Scientist: The target is a xylose isomerase-like TIM barrel domain-containing protein from Herbaspirillum. The site spans several loops and the neighbouring parts of helices and strands, and the binder is a nanobody.

The target sequence is: MSPVLVAASAYGADLVRRVGHADLVHVVAAAGASGFEIRRELFNGAEDLPALRALLDQHKLYSVYSAPIEMFRADGKFDREQIETAMDEAQQIGARYLKVSLGHFSAASDLQSLLRFVSQAPVEVLLENDQTPQGGRLEPIVSFFSLCTGNGYAFGMTFDMGNWRWNGVDPELAARTLAPHVRYVHCKGVRDDKGRLKAVPLQAQDTDWQQPIAHFPKGILRAIEFPLVDSDLEEVTHRYVAMLAAV

The starting nanobody is: EVQLQASGGGFVQPGGSLRLSCAASGATLRFYDKGWFRQAPGKEREFVSAIEGGSNGRHYYADSVKGRFTISRDNSKNTVYLQMNSLRAEDTATYYCAWSRTPGIEYSADYWGQGTQVTVSS

Co-folded model of the target and the binder:
């Protein structure tokens, strides 16, 4: 049985901002999830991060801290200040991972500054493929991991199976290519709705979402990152937790 | 490759104490979850205790050992410990340490030590 997290965005931005992450911890735990992904962009300004950690600990939930920031700025430099701020927040939450985006990485980027930082960091940083051209294309991401490995650092990845569609990348190819680096998987369906791509719930009979996961170690941490909006949040969460845990 | 060396087992009377150690070599080991499992003759290996990697240091115990065993770590030595107090005959087993970079070590682990024997007998 594999551990399943719920990304807070699954409950919708309006709900999360109105009630706060802390009020949803009970729902996540009661639904049988193994953890909760805390999303910085859904904060409402009233957050008490040490109190959130205490609730997560009380319910024995893993957490992942997701911040919508890029490691490399448009000029190619390592954005140390933004990452340091997020790292401090991740520590206060007690997060297992800090999840961020690659940003504008190239051969000219100051990789050594990033590697010195993460080598001393108290929370493991994971790179997520996002929807942007700079952070969601396969080749820059592969190049980044290759250079990290060549420098003796085993950088880890959050693999988002749906985000590849925004840049025309085949998720199956990406999974085969990036599998050695993957530590955490974001699971969602993607639908083209009148020329716009949207995240949608997974279908139990649809094998397209299961194929990428098969390339990763059994028991890899995985998250629901699709809408769970329903009159009974605990029941709908439980159903999808059970579905993802079985794969 | 991570290599694990477990030690500290031995013979002890009921009510006694032992401290197990598991040292590892390798890079980025502070992010690994570290745990202890045990296997008595003729039984399946069972989870005993774990401590999460990284700075949070959360730890867990199987119900059968809670209150009697304490897990701890020393990241500077890449070592995890299991302090076993109030030992009972049913604690007799080979104890294995395990390390995993993936959370959920109670379900699976990346590396296993060779084990150290603990025998509790009057």
């Amino acid at each position: 049985m594999s551990p399943v997290l719920v990304a807070a965005s699954a409950y919708g931005a309006d709900l999360v901002r109105r009630v706060g992450h802390a009020d949803l911890v009970h729902v996540v735990a009661a639904a049988g999830a193994s953890g909760f992904e805390i999303r910085r962009e859904l904060f409402n300004g009233a957050e008490d991060l040490p109190a959130l950690r205490a609730l997560l600990d009380q319910h024995k939930l893993y957490s992942v801290y997701s911040a919508p920031i890029e490691m490399f700025r448009a000029d190619g430099k390592f954005d140390r200040e933004q990452i340091e701020t997020a790292m401090d927040e991740a520590q206060q939450i007690g997060a297992r991972y800090l999840k961020v985006s690659l940003g504008h990485f190239s051969a000219a980027s100051d990789l050594q500054s990033l590697l010195r930082f993460v080598s001393q960091a108290p929370v493991e940083v994971l790179l997520e493929n996002d929807q942007t051209p700079q952070g969601g294309r396969l080749e820059p991401i592969v190049s980044f991991f290759s250079l990290c490995t060549g420098n003796g650092y085993a950088f880890g990845m959050t693999f988002d199976m749906g985000n590849w569609r925004w840049n025309g990348v085949d998720p199956e190819l990406a999974a085969r290519t990036l599998a050695p680096h993957v530590r955490y998987v974001h699971c969602k369906g993607v639908r083209d709705d009148k020329g716009r791509l949207k995240a949608v719930p997974l279908q139990a009979q649809d094998t397209d979402w299961q194929q990428p996961i098969a390339h990763f170690p059994k028991g890899i941490l995985r998250a629901i990152e699709f809408p769970l909006v329903d009159s009974d949040l605990e029941e709908v969460t439980h159903r999808y937790v059970a579905m993802l845990a079985a794969v | 490759e991570v290599q694990l060396q477990a030690s500290g087992g031995g013979f002890v009377q009921p009510g006694g104490s032992l401290r197990l150690s598991c040292a590892a070599s390798g890079a980025t080991l502070r992010f690994y979850d570290k745990g202890w499992f045990r296997q008595a003759p003729g039984k399946e290996r069972e989870f005993v205790s774990a401590i999460e990697g990284g700075s949070n240091g959360r730890h867990y115990y199987a119900d059968s050992v809670k209150g009697r065993f304490t897990i701890s770590r020393d990241n500077s030595k890449n070592t995890v410990y299991l302090q076993m107090n109030s030992l009972r005959a049913e604690d007799t087993a080979t104890y294995y340490c395990a390390w995993s970079r993936t959370p959920g070590i109670e379900y699976s682990a990346d590396y296993w030590g060779q084990g150290t024997q603990v025998t509790v007998s009057s």

Colleague: Every structure and binding outcome here is predicted rather than measured. Numbering runs sequentially along each chain, without an antibody scheme.

Scientist: Can I order G54R, in the binder's CDR2, without worrying about losing binding?

Colleague: No, predicted binding drops. G54 only grazes target P122, and with arginine there the binder cannot be placed reliably. A long, charged side chain may be hard to accommodate, but no contacts confirm that.

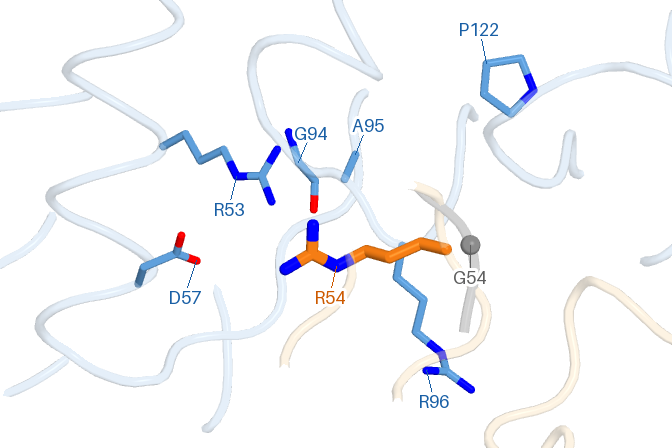
G54R is shown near target R53, D57, R96 and P122, with the old side chain gray, the new one orange and target residues blue. Here and below, any dashes link polar atoms that lie close in one sampled model; the discussion ignores those that don't recur across predictions.

Scientist: How does G54V fare against the starting design?

Colleague: About equally, by prediction. Valine rests against target R96, while binder R30 loses its hydrogen bond to the backbone of target V118. The changes may offset each other, and glycine stays.

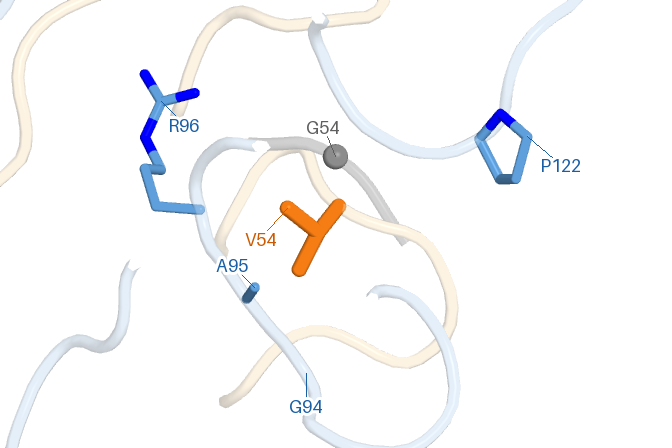
G54V is shown with target G94, A95, R96 and P122.

Scientist: Where does the design with R30P and S55N land?

Colleague: Below the start in predicted binding, with no dependable bound structure. In CDR1, R30 had hydrogen bonded to the backbone of target V118, S119 and A121, while S55 in CDR2 shared a backbone hydrogen bond with target P122. Proline cannot replace arginine's donors, but either mutation could be responsible. Neither is kept.

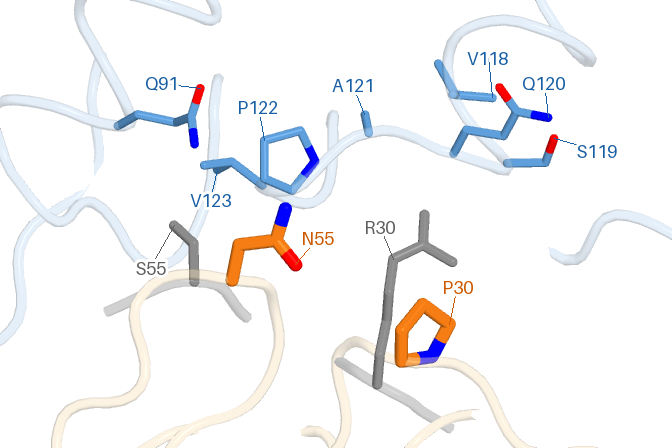
R30P and S55N are shown with target V118, S119, A121 and P122.

Scientist: Can I order P103I, in CDR3, without losing binding?

Colleague: Yes, binding is predicted to improve. Proline lay against target Y62 and R96. Isoleucine keeps both, reaches target Y97 and L221, and hydrogen bonds to Y97 through its backbone. Binder R101 and G104 lose backbone hydrogen bonds, but E52, T102 and Y107 gain contacts. Fuller hydrophobic packing probably helps, and this becomes the best design so far.

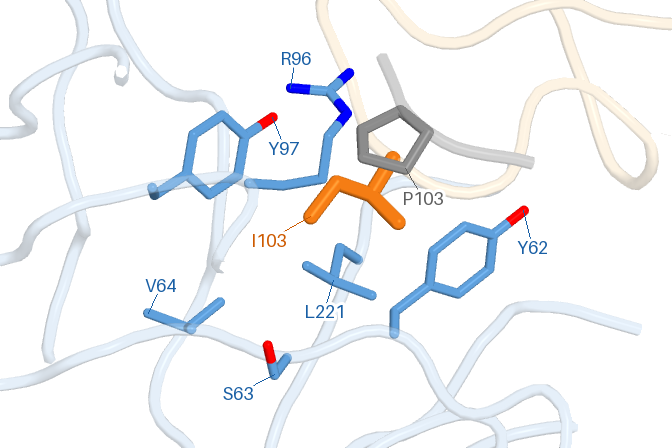
P103I is shown with target Y62, R96, Y97 and L221.

Scientist: How does adding E52D and R58Y, both in CDR2, fare?

Colleague: Far better in the predictions, and both carry forward. E52 simply touched target R96, whereas the shorter aspartate forms a salt bridge with it and contacts target Y62. Tyrosine replaces R58's salt bridge to target D57 with a hydrogen bond, bonds to the target's L61 backbone, and lies along D57, K60, L61 and Y62. Elsewhere, binder F31 and N56 gain interactions while T28 and R101 lose some. Better charge placement and broad aromatic packing may both contribute, but their effects cannot be separated.

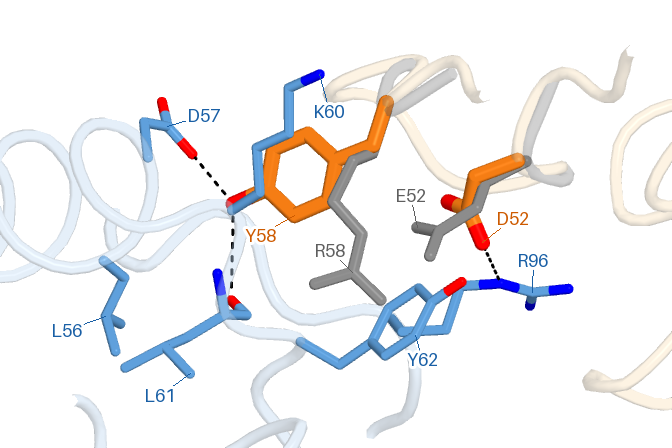
E52D and R58Y are shown with target D57, K60, L61, Y62 and R96, with the old binder laid onto the new pose.

Scientist: Where does T102I, in CDR3, land relative to the best design so far?

Colleague: On par, as modelled. Isoleucine preserves threonine's contact with target R183 and adds target P217. That extra contact apparently brings little, so T102 stays.

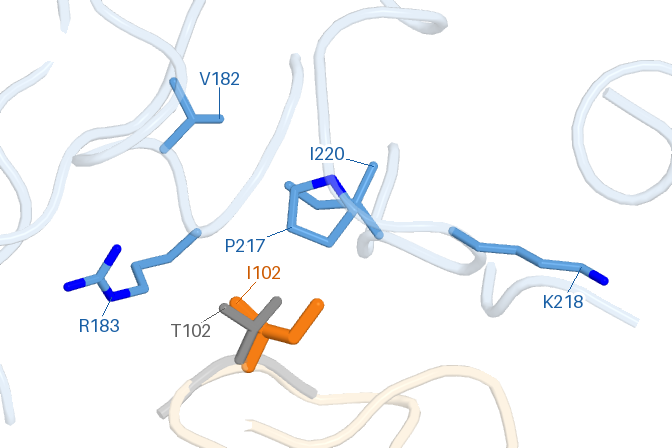
T102I is shown with target R183, P217 and I220.

Scientist: Can I order the CDR2 mutation G53F without risking binding?

Colleague: No, predicted binding falls sharply, so glycine stays. G53 brushes target R96, and the much larger phenylalanine only skims target P122. Binder F31 loses its own contact with P122, although S55 and R101 gain hydrogen bonds. The loop may need glycine's small size or backbone freedom, since the contacts alone don't explain so large a drop.

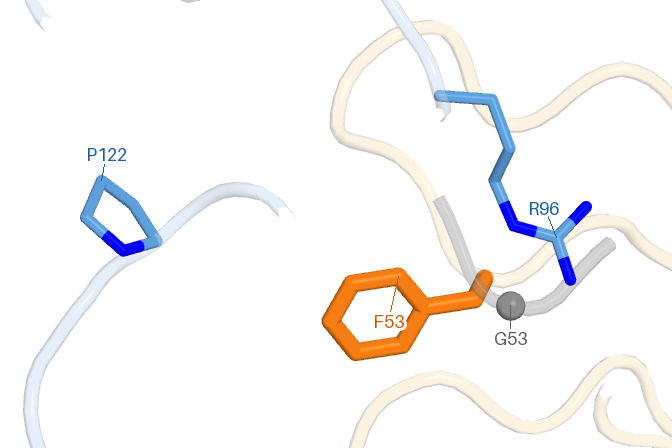
G53F is shown with target R96 and P122.

Scientist: How does Y107I in CDR3 fare?

Colleague: About equally in predicted binding. Tyrosine touches target M1, K218 and G219 and hydrogen bonds to the M1 backbone. Isoleucine keeps K218 and G219 and trades M1 for S2, which suggests the hydrogen bond is dispensable. Y107 remains.

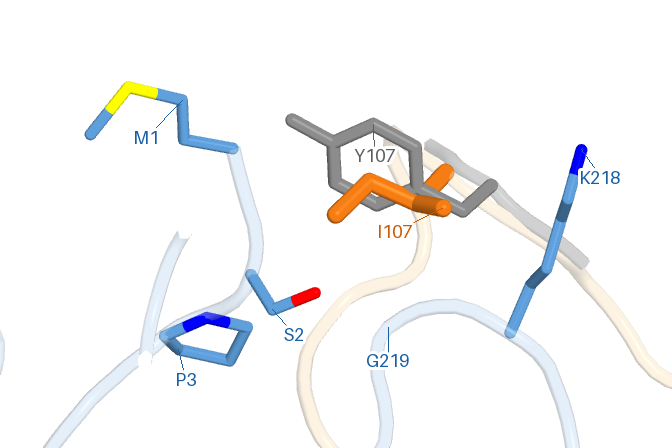
Y107I is shown with target M1, S2, K218 and G219.

Scientist: Where does I103P, restoring the original residue, land?

Colleague: Far below the best design so far, by prediction. Proline still meets target Y62 and R96 but no longer reaches L221, and binder D52, Y58 and framework Y60 all lose interactions with target Y62. I103 stays, and seems to support its neighbours' contacts as well as making its own.

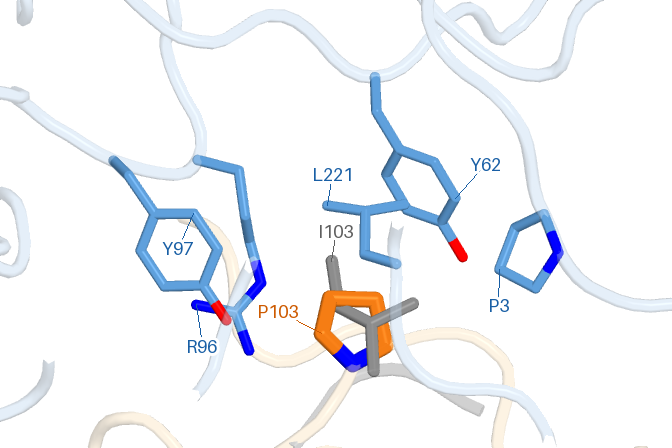
I103P is shown with target Y62, R96, Y97 and L221.

Scientist: Can I order R30Y together with S55D and expect to keep binding?

Colleague: No, binding is expected to drop steeply, and neither is kept. Beforehand, binder R30 hydrogen bonds to the backbone of target S119 and A121, while S55 lightly touches target R53 and G94. Afterwards, no trustworthy arrangement emerges. Losing arginine's bonds could matter, but this pair cannot isolate the cause.

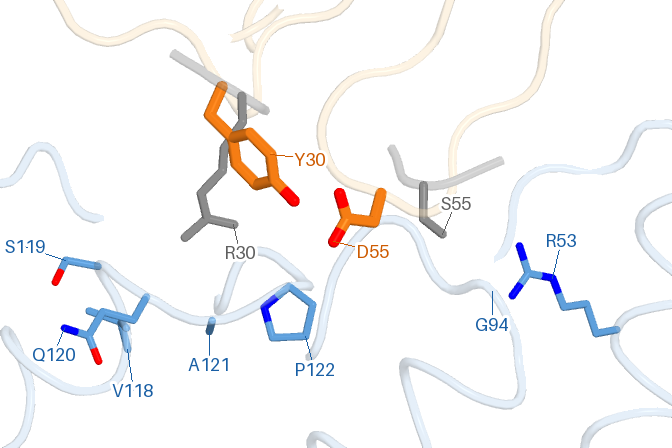
R30Y and S55D are shown with target R53, G94, S119 and A121.

Scientist: How does F31Y, in CDR1, compare with the best design so far?

Colleague: It is predicted to fare worse. Phenylalanine sits against target P122, V123 and E124, with its backbone hydrogen bonded to R96. Tyrosine keeps all but the P122 contact and adds hydrogen bonds to the target backbone at V118 and A121. Those may not repay the cost of stripping water from its hydroxyl. F31 stays.

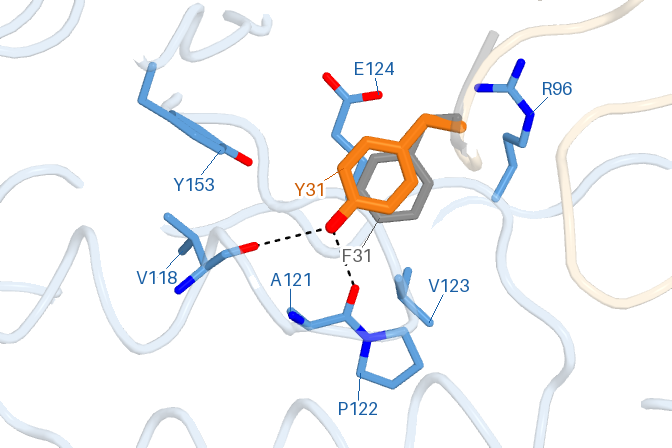
F31Y is shown with target V118, A121, P122, V123 and E124.

Scientist: Where does S108Y, in CDR3, land?

Colleague: Level with the best design so far in the predictions. Serine's hydrogen bond to the backbone of target K218 gives way to tyrosine leaning on target P217. It looks like an even trade, and serine is retained.

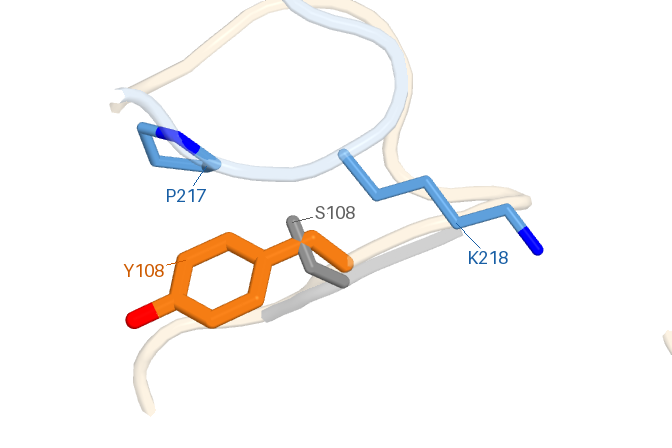
S108Y is shown with target P217 and K218.

Scientist: Can I order R101D, also in CDR3, without worrying about binding?

Colleague: No, the predicted loss is large, so it is dropped. Arginine lies against target R183 despite their like charges, and aspartate makes both a salt bridge and a backbone hydrogen bond with R183. Those attractive contacts don't explain the result. One possibility is repulsion from target E124, which paired with binder R101 in the starting design.

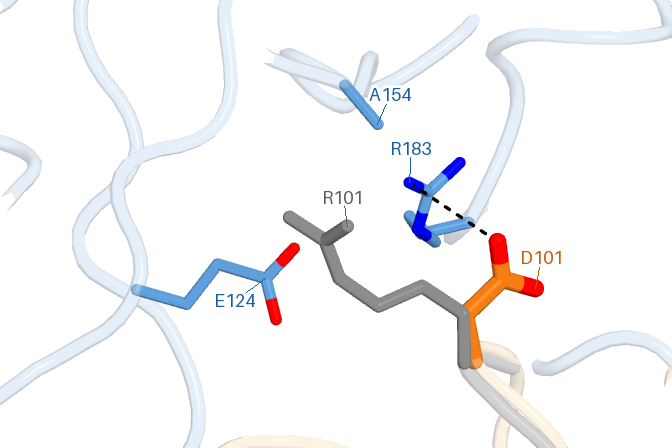
R101D is shown with target E124, A154 and R183.

Scientist: How does S55D fare on its own?

Colleague: Far worse, as computed, so serine stays. Its faint contacts with target R53 and G94 become a salt bridge to R53, which offers no obvious reason for the loss. Desolvating the carboxylate or disturbing CDR2 might outweigh that bridge. S55D could therefore account for the drop when paired with R30Y, leaving the effect of R30Y unknown.

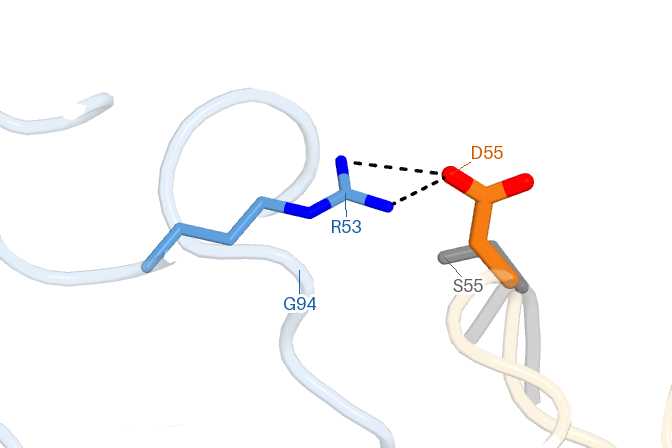
S55D is shown with target R53 and G94.

Scientist: Where does R101K land relative to the best design so far?

Colleague: Above it in predicted binding, and it is kept. Like arginine, lysine lies against the positively charged target R183, but it adds a hydrogen bond to the backbone of target P180. Taken with the aspartate result, this suggests a long, positive side chain suits the position, with slimmer lysine better able to reach that backbone.

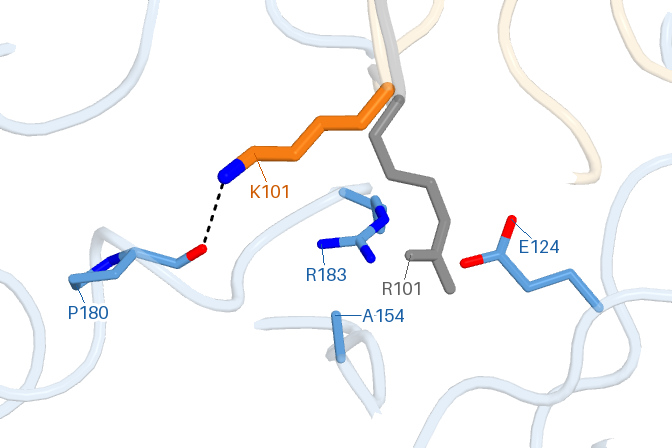
R101K is shown with target E124, A154, P180 and R183.

Scientist: Which design is best overall?

Colleague: The one carrying E52D, R58Y, R101K and P103I. It is predicted to bind far better than the start, and its interface is modelled with confidence.

Its sequence is: EVQLQASGGGFVQPGGSLRLSCAASGATLRFYDKGWFRQAPGKEREFVSAIDGGSNGYHYYADSVKGRFTISRDNSKNTVYLQMNSLRAEDTATYYCAWSKTIGIEYSADYWGQGTQVTVSS

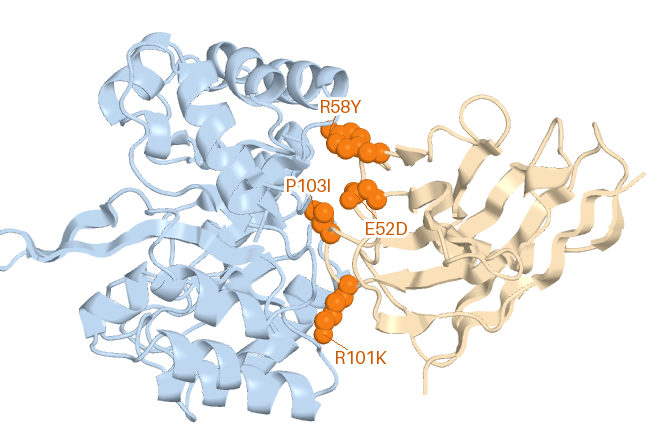
The whole final complex is shown with the target pale blue, the binder pale orange and side chains that differ from the start as orange spheres.

Scientist: What does this target want from a binder?

Colleague: The predictions favor an interface built around target Y62 and R96. Binder D33 and D52 supply carboxylates for R96, hydrophobic I103 spans both residues and reaches target L221, and aromatic Y58 covers target D57, K60, L61 and Y62. In CDR1, they favor phenylalanine at 31 against target P122 to E124, beside R30 donating hydrogen bonds to the target backbone, though R30 is never changed alone. In CDR3, they favor lysine at 101, while 102, 107 and 108 tolerate the replacements tried.

They disfavor proline at binder position 103, aspartate at 55 or 101, phenylalanine at 53, arginine at 54 and tyrosine at 31. A new salt bridge or hydrogen bond is not enough reason to keep a mutation here, since several designs gain one and still lose predicted binding.